The starting design was an antibody Fv modelled against a CUE domain-containing protein from Microbacteriaceae, where it sat across a largely helical surface. All structures and outcomes described here were computed, and none was tested by experiment.

Target sequence: MGSTQDGSRDDNEQRSVDEVVDRLSKKFPDLDRDEIRRIVDEEHRAFDGRPVRDFVPVLVEKGAKRRIKAAAKSG

Starting design: VH: QVELVQSGAEVKKPGESLKISCKGSGYTFNGDMVGWVRQAPGKGLEWMGIINVDFSITRYSPSFQGQVTISADKSISTAYLQWSSLKASDTAMYYCATRDDNEIWSQYWGQGTLVTVSS VL: DIALTQPASVSGSPGQSITISCTGTSSDDHEKFEGSWYQQHPGKAPKLMIYDDTRQHSGVSNRFSGSKSGNTASLTISGLQAEDEADYYCSSLSFFSVYYVFGGGTKLTVL

This is the structural model for those sequences.
Amino acid sequence: MGSTQDGSRDDNEQRSVDEVVDRLSKKFPDLDRDEIRRIVDEEHRAFDGRPVRDFVPVLVEKGAKRRIKAAAKSG
Amino acid sequence: QVELVQSGAEVKKPGESLKISCKGSGYTFNGDMVGWVRQAPGKGLEWMGIINVDFSITRYSPSFQGQVTISADKSISTAYLQWSSLKASDTAMYYCATRDDNEIWSQYWGQGTLVTVSS
Amino acid sequence: DIALTQPASVSGSPGQSITISCTGTSSDDHEKFEGSWYQQHPGKAPKLMIYDDTRQHSGVSNRFSGSKSGNTASLTISGLQAEDEADYYCSSLSFFSVYYVFGGGTKLTVL
């Protein structure tokens, strides 16, 4: 039973977002994991209050990866 | 490279059911997102919907909601598009597409499956 | 609701630059829209050329560039070559809603 509650997240969504941090840490091993977590959490908060939740982890990873790549280029 | 191989062309009559497939492989294939696109003969591209394979959850274009079923079997890297009762207006080329990077669905495309529905 | 309007056709000569426009209307001020461009040769599947409004997909020639101003996205092809003759589609992603739409397509003829 897949449903989204307004203004809330469920445990499955948070677990999937936590896995984004793990994947990005492996892909960018030279970047501080705490910085990756911060970027991911910021991208995740952009979905607060949005009704469509089923693709949140995918879209969070997309946005976070784009920001991480931009930071690495400037470093 | 990611490769998507779709099932072969189909010739059907109205009212028949059909399930076509899209199998992925390749170095960077992750198989987590698959989208489907229709192209009627001589016409443009129409987005049908997309599945999040990890959760088996779909988003459909309003035009296709209730008209088709999108599904997937991650264990064999395969997505499906299914009709319970075909109509002549379902005659079209059907493409699947997937990703291996920041895009949601459309970096790699299958070769297409031609479905012809006629009496 | 979003609809994307493209010209039915454009043409150019080898070596010239051409631009294909894609104009859309959005009814949702709180939505994030991301544009992309696809090339389709006859009998072939579409190929992603530009995503996130301006970013070239891997392996796509730098002769292809994307831009966006207001409601209008543009694909510019510089140094036009015969193999660029194809149909071109713009597409828009409603980011938070996960909803895609394609424009009607533009046939590019290289004279």

Residues are numbered sequentially along each chain, not by an antibody convention. Target Phe55 lay among heavy-chain Met33, Ile50, Asn52 and Arg59 and light-chain Val98. Light-chain Phe95 rested on target Phe47 and Leu59, and light-chain Phe96 on target Ala46, Phe47 and Arg50. Acidic residues from both antibody chains paired with target Lys62, Lys65, Arg66 and Lys69. This design was the first reference, and any mutant that improved on the reference replaced it.

## Mutant 1

Heavy-chain Arg59 to Met, with light-chain Phe95 to Leu, sharply decreased predicted affinity. The original residues had covered target Phe55, Phe47 and Leu59, and leucine offers less surface than a phenyl ring. The mutant could not be placed reliably, however, so lost packing remained an inference.

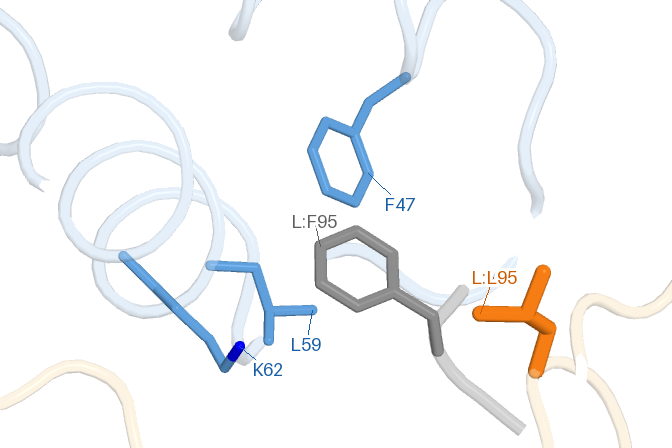
Light-chain Phe95 to Leu, overlaid on the reference pose, with the old side chain gray, the new one orange, and target Phe47, Leu59 and Lys62 blue. Each close-up shows one of several predicted models, with close polar atoms joined by dashes; the text goes by what most predictions agree on, which may be fewer bonds.

## Mutant 2

Heavy-chain Arg59 to Thr and light-chain Val98 to Ile were together expected to reduce affinity greatly. Both original side chains had touched target Phe55. No dependable binding mode emerged, perhaps because shortening one and enlarging the other distorted the space around that ring.

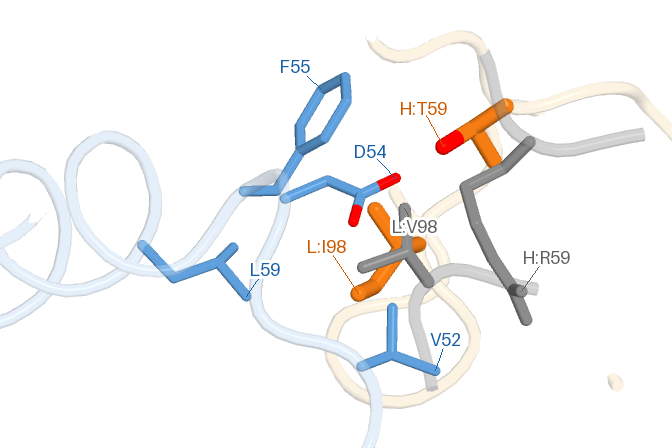
Light-chain Val98 to Ile and heavy-chain Arg59 to Thr, with target Val52, Asp54, Phe55 and Leu59.

## Mutant 3

With heavy-chain Arg59 to Phe and light-chain Val98 to Phe, predicted affinity fell steeply. Aromatic rings often pack well together, but these may have crowded target Phe55. The new contacts were too uncertain to tell.

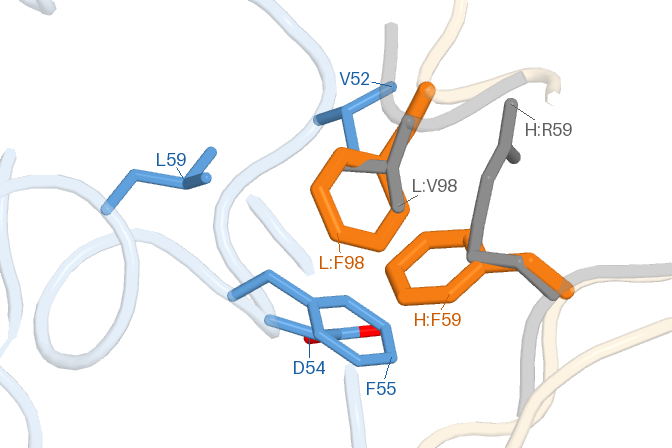
Light-chain Val98 to Phe and heavy-chain Arg59 to Phe, overlaid on the reference pose near target Val52, Asp54, Phe55 and Leu59.

## Mutant 4

Heavy-chain Asp54 to Arg, with light-chain Leu93 to Phe, increased predicted affinity. Neither original residue had made a persistent contact. The arginine formed a salt bridge with target Glu61, despite the nearby positive charge of target Arg23, while the phenylalanine reached target Leu59. Either could have supplied the gain, and both were carried into the new reference.

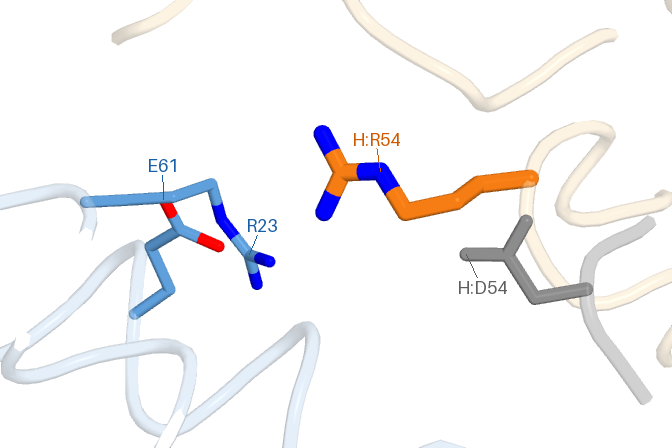
Heavy-chain Asp54 to Arg, with target Arg23 and Glu61.

## Mutant 5

Combining heavy-chain Ile57 to Lys with light-chain Phe96 to His and Ser97 to Phe greatly decreased predicted affinity. The isoleucine had lain against target Asp54 and Phe55, and the serine had only grazed target Val52. Replacing nonpolar packing residues with lysine and histidine was a plausible cost, although the mutant's orientation was unresolved.

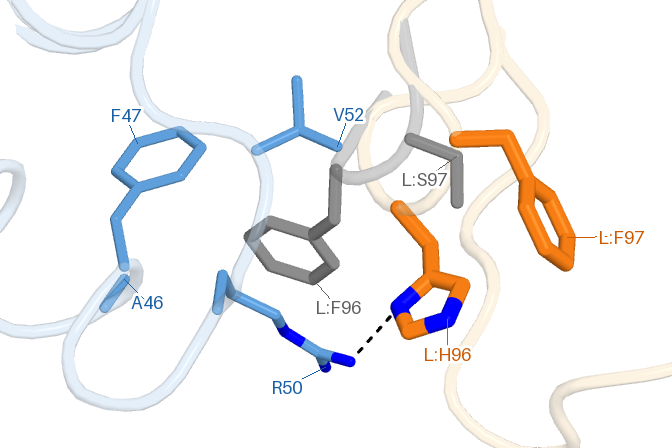
Light-chain Phe96 to His and Ser97 to Phe, with target Ala46, Phe47, Arg50 and Val52.

## Mutant 6

Light-chain His30 to Glu and Phe96 to Val were expected to reduce affinity severely. The histidine had made a backbone hydrogen bond with target Arg50, against which the phenyl ring also lay. Valine probably could not span the same patch, but no trustworthy pose was available to show this.

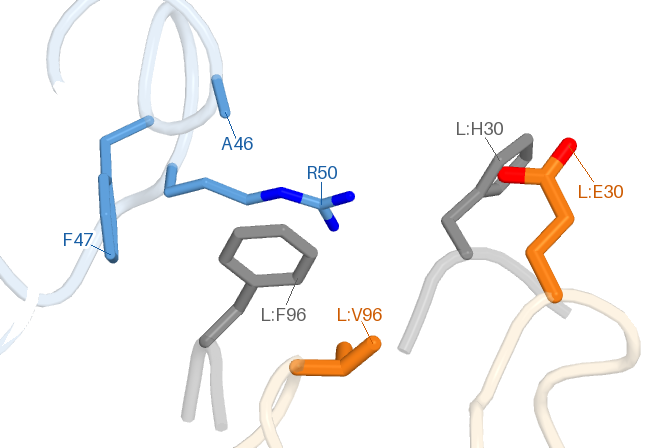
Light-chain Phe96 to Val and His30 to Glu, overlaid on the reference pose near target Ala46, Phe47 and Arg50.

## Mutant 7

Heavy-chain Asn102 to Gln and light-chain Phe96 to Gln produced a large decrease in predicted affinity and left the binding geometry uncertain. The first lengthened a side chain that had hydrogen-bonded to target Lys69. The second put a polar amide in place of the ring covering target Phe47.

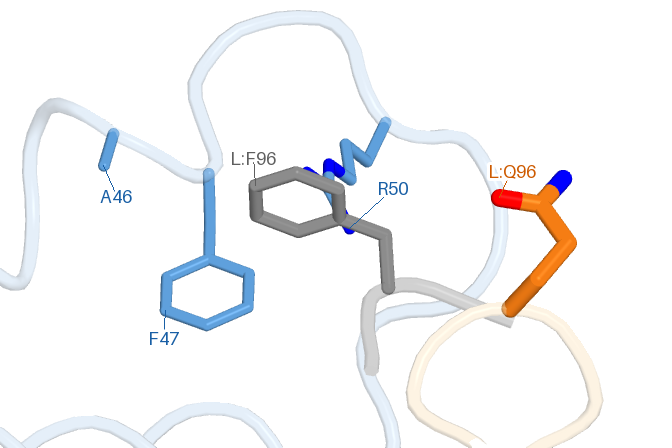
Light-chain Phe96 to Gln, with target Ala46, Phe47 and Arg50.

## Mutant 8

After heavy-chain Arg59 to Lys and Asp101 to Gln, with light-chain Ser97 to Met, predicted affinity dropped sharply. Lysine kept the arginine's contact with target Phe55 but not with Val52, and neutral glutamine gave up the salt bridge to target Lys65. Elsewhere, heavy-chain Arg54 parted from target Glu61, and heavy-chain Phe55 from target Val58. The methionine's new packing against target Pro51 evidently did not compensate.

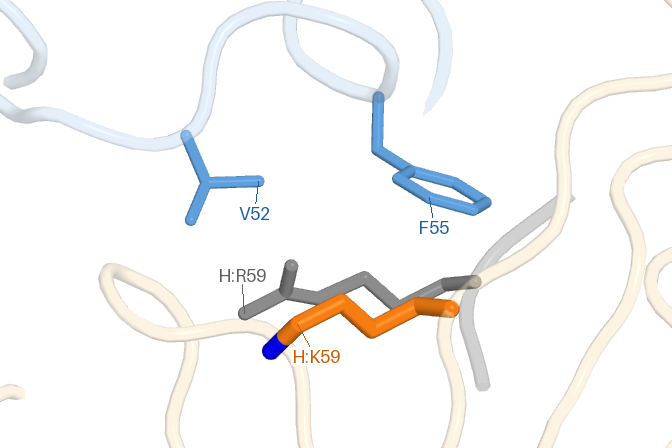
Heavy-chain Arg59 to Lys, with target Val52 and Phe55.

## Mutant 9

Heavy-chain Arg59 to Tyr and Asn102 to Ser were expected to reduce affinity greatly. Tyrosine may have fitted poorly against target Val52 and Phe55, and serine may have been too short to reach target Lys69. Without a reliable pose, neither explanation could be checked.

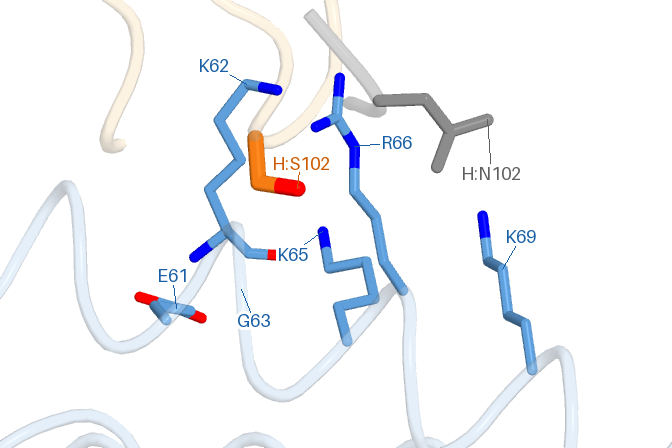
Heavy-chain Asn102 to Ser, overlaid on the reference pose near target Lys62, Lys65, Arg66 and Lys69.

## Mutant 10

Heavy-chain Phe55 to Trp, with light-chain Ser97 to Tyr, decreased predicted affinity. The tryptophan met target Ser16 instead of Val58, and the tyrosine reached target Pro51. Heavy-chain Asp101 gained packing against target Lys65, but light-chain Phe95 lost target Phe47 and Leu59. Central hydrophobic contacts appeared to have been traded for less useful ones.

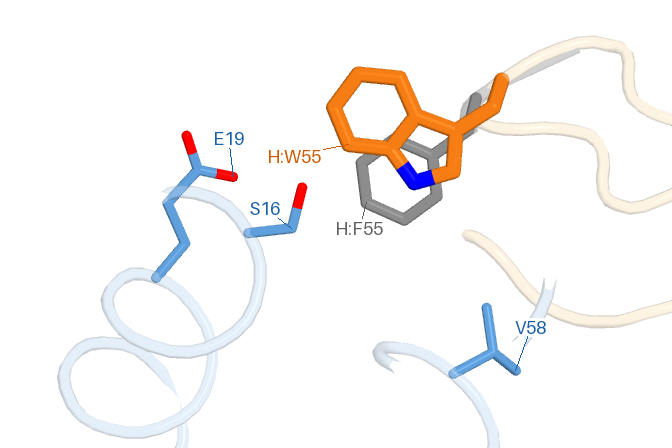
Heavy-chain Phe55 to Trp, with target Ser16, Glu19 and Val58.

## Mutant 11

The heavy-chain mutations Arg59 to Met, Asn102 to Trp and Ile104 to Asp were expected to reduce affinity. Methionine preserved the packing against target Val52 and Phe55. Tryptophan, however, lost the hydrogen bond to target Lys69 and only brushed Lys65. The aspartate found no lasting partner, although the isoleucine had been just within reach of target Lys62.

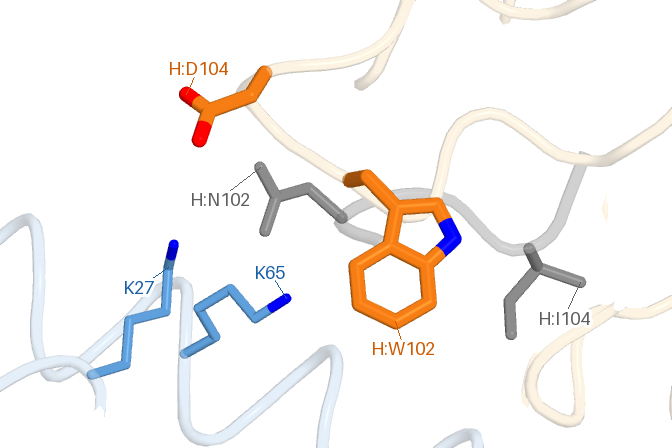
Heavy-chain Asn102 to Trp and Ile104 to Asp near target Lys27 and Lys65, with the reference overlaid on the mutant's pose.

## Mutant 12

With heavy-chain Phe55 to Leu, Ile57 to Val and Arg99 to Met, predicted affinity increased, and this mutant became the reference. Leucine retained target Val58, valine retained target Asp54 and Phe55, and methionine made only a glancing contact with target Lys62. The contacts thus explained little, though removing an arginine with no steady target partner near a basic surface may have eased repulsion.

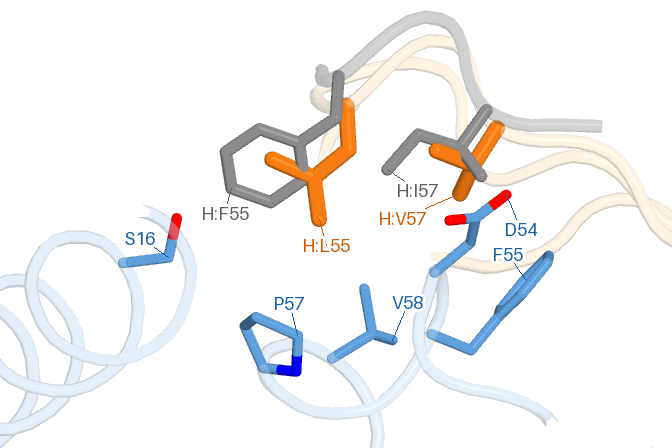
Heavy-chain Ile57 to Val and Phe55 to Leu, with target Ser16, Asp54, Phe55, Pro57 and Val58.

## Mutant 13

Heavy-chain Asn52 to Pro and light-chain Phe96 to Met strongly decreased predicted affinity. Proline kept target Val58 and added target Phe55, and methionine touched the same residues as the ring it replaced. Light-chain Phe95 did lose target Phe47, but the contacts hardly accounted for so large an effect. Proline may also have strained its loop.

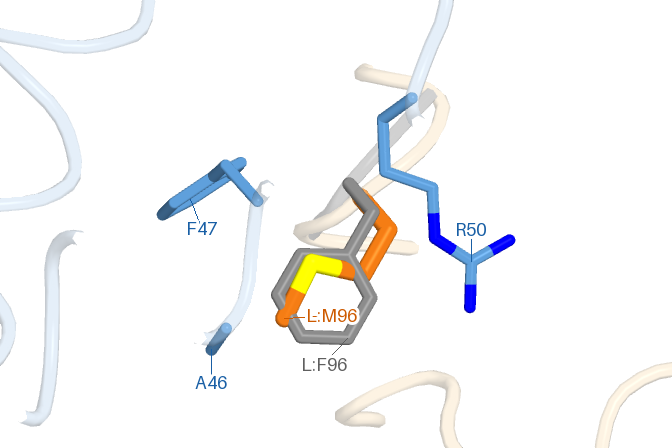
Light-chain Phe96 to Met, with target Ala46, Phe47 and Arg50.

## Mutant 14

Pairing heavy-chain Val57 to Met with light-chain Phe96 to Glu was expected to reduce affinity severely, and gave no credible binding mode. The valine had sat against target Asp54 and Phe55. Glutamate could in principle pair with target Arg50, but was probably a poor cover for target Ala46 and Phe47.

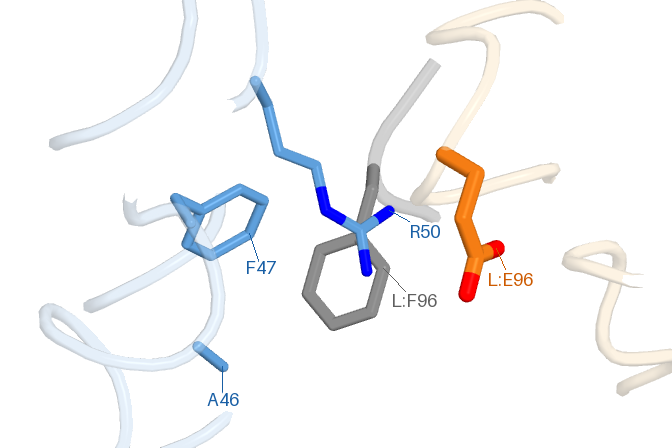
Light-chain Phe96 to Glu, with target Ala46, Phe47 and Arg50.

## Mutant 15

Heavy-chain Arg54 to Gln and light-chain Phe95 to Glu brought a steep decrease in predicted affinity. The salt bridge to target Glu61 disappeared, and heavy-chain Leu55 left target Val58. The glutamate still touched target Phe47 but lost Leu59, placing a charge on a nonpolar surface, presumably at a cost in desolvation.

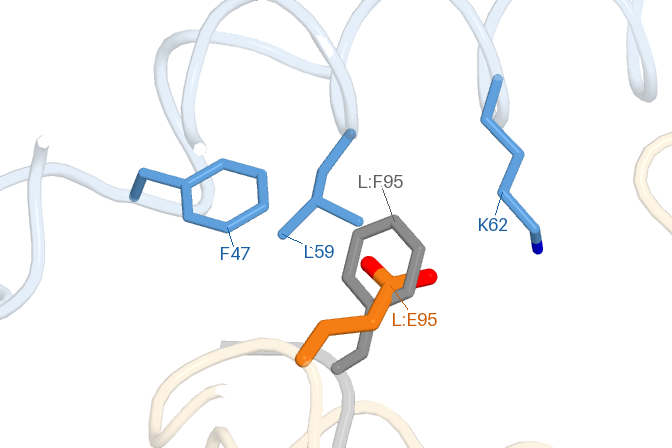
Light-chain Phe95 to Glu, with target Phe47, Leu59 and Lys62.

## Mutant 16

Heavy-chain Leu55 to Tyr and light-chain Phe96 to Tyr were expected to enhance affinity, and both were retained. The heavy-chain tyrosine kept target Val58, added Ser16 and Pro57, and hydrogen-bonded to target Arg23. The light-chain tyrosine preserved the earlier ring's contacts. Target Lys62 gained a backbone hydrogen bond with heavy-chain Glu103 and packing from light-chain Phe95, while heavy-chain Asn102 lost its bond to target Lys69. Neither mutation was tried alone.

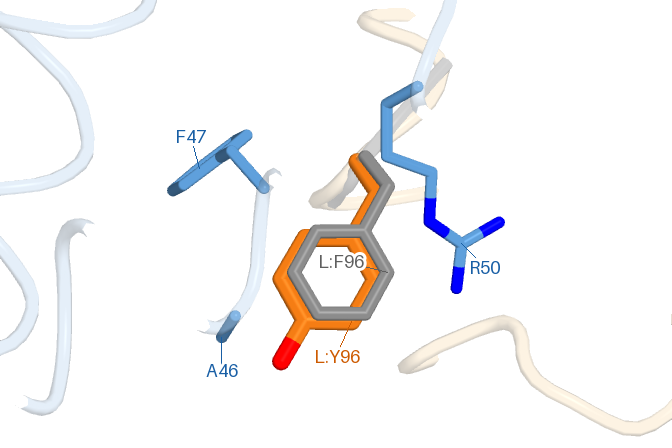
Light-chain Phe96 to Tyr, with target Ala46, Phe47 and Arg50.

## The resulting design

Mutant 16 was the best design overall, with a predicted affinity far above that of the start, although its interface was modelled with only moderate confidence. It carried heavy-chain Arg54, Tyr55, Val57 and Met99 and light-chain Phe93 and Tyr96.

Final design: VH: QVELVQSGAEVKKPGESLKISCKGSGYTFNGDMVGWVRQAPGKGLEWMGIINVRYSVTRYSPSFQGQVTISADKSISTAYLQWSSLKASDTAMYYCATMDDNEIWSQYWGQGTLVTVSS VL: DIALTQPASVSGSPGQSITISCTGTSSDDHEKFEGSWYQQHPGKAPKLMIYDDTRQHSGVSNRFSGSKSGNTASLTISGLQAEDEADYYCSSFSFYSVYYVFGGGTKLTVL

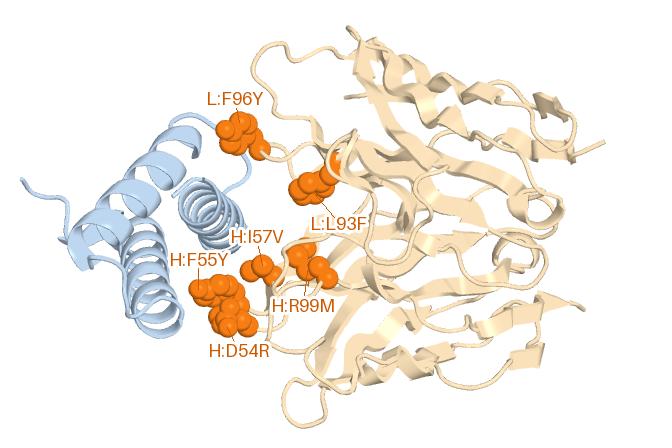
The whole final complex, with the target pale blue, the antibody pale orange, and side chains that differ from the start as orange spheres.

## What the target favored

Because mutations always came in groups, preferences at single positions remained inferences. The predictions favored light-chain aromatics at 93, 95 and 96 over target Leu59, Phe47 and Ala46. Around target Phe55, they favored heavy-chain Met33, Ile50, Asn52 and Arg59, with compact aliphatic residues at heavy-chain 57 and light-chain 98. They also favored heavy-chain Arg54 opposite target Glu61, and a heavy-chain Tyr55 able both to pack and to hydrogen-bond. Acidic side chains completed the interface, with heavy-chain Glu103 at target Lys65, light-chain Asp28 at target Arg50, and light-chain Glu34 and Asp52 at target Arg66.

The predictions argued against replacing heavy-chain Arg59 or light-chain Phe95, enlarging light-chain Ser97 or Val98, or putting His, Val, Gln, Met or Glu at light-chain 96. Every mutant containing such a change had lower predicted affinity than its reference.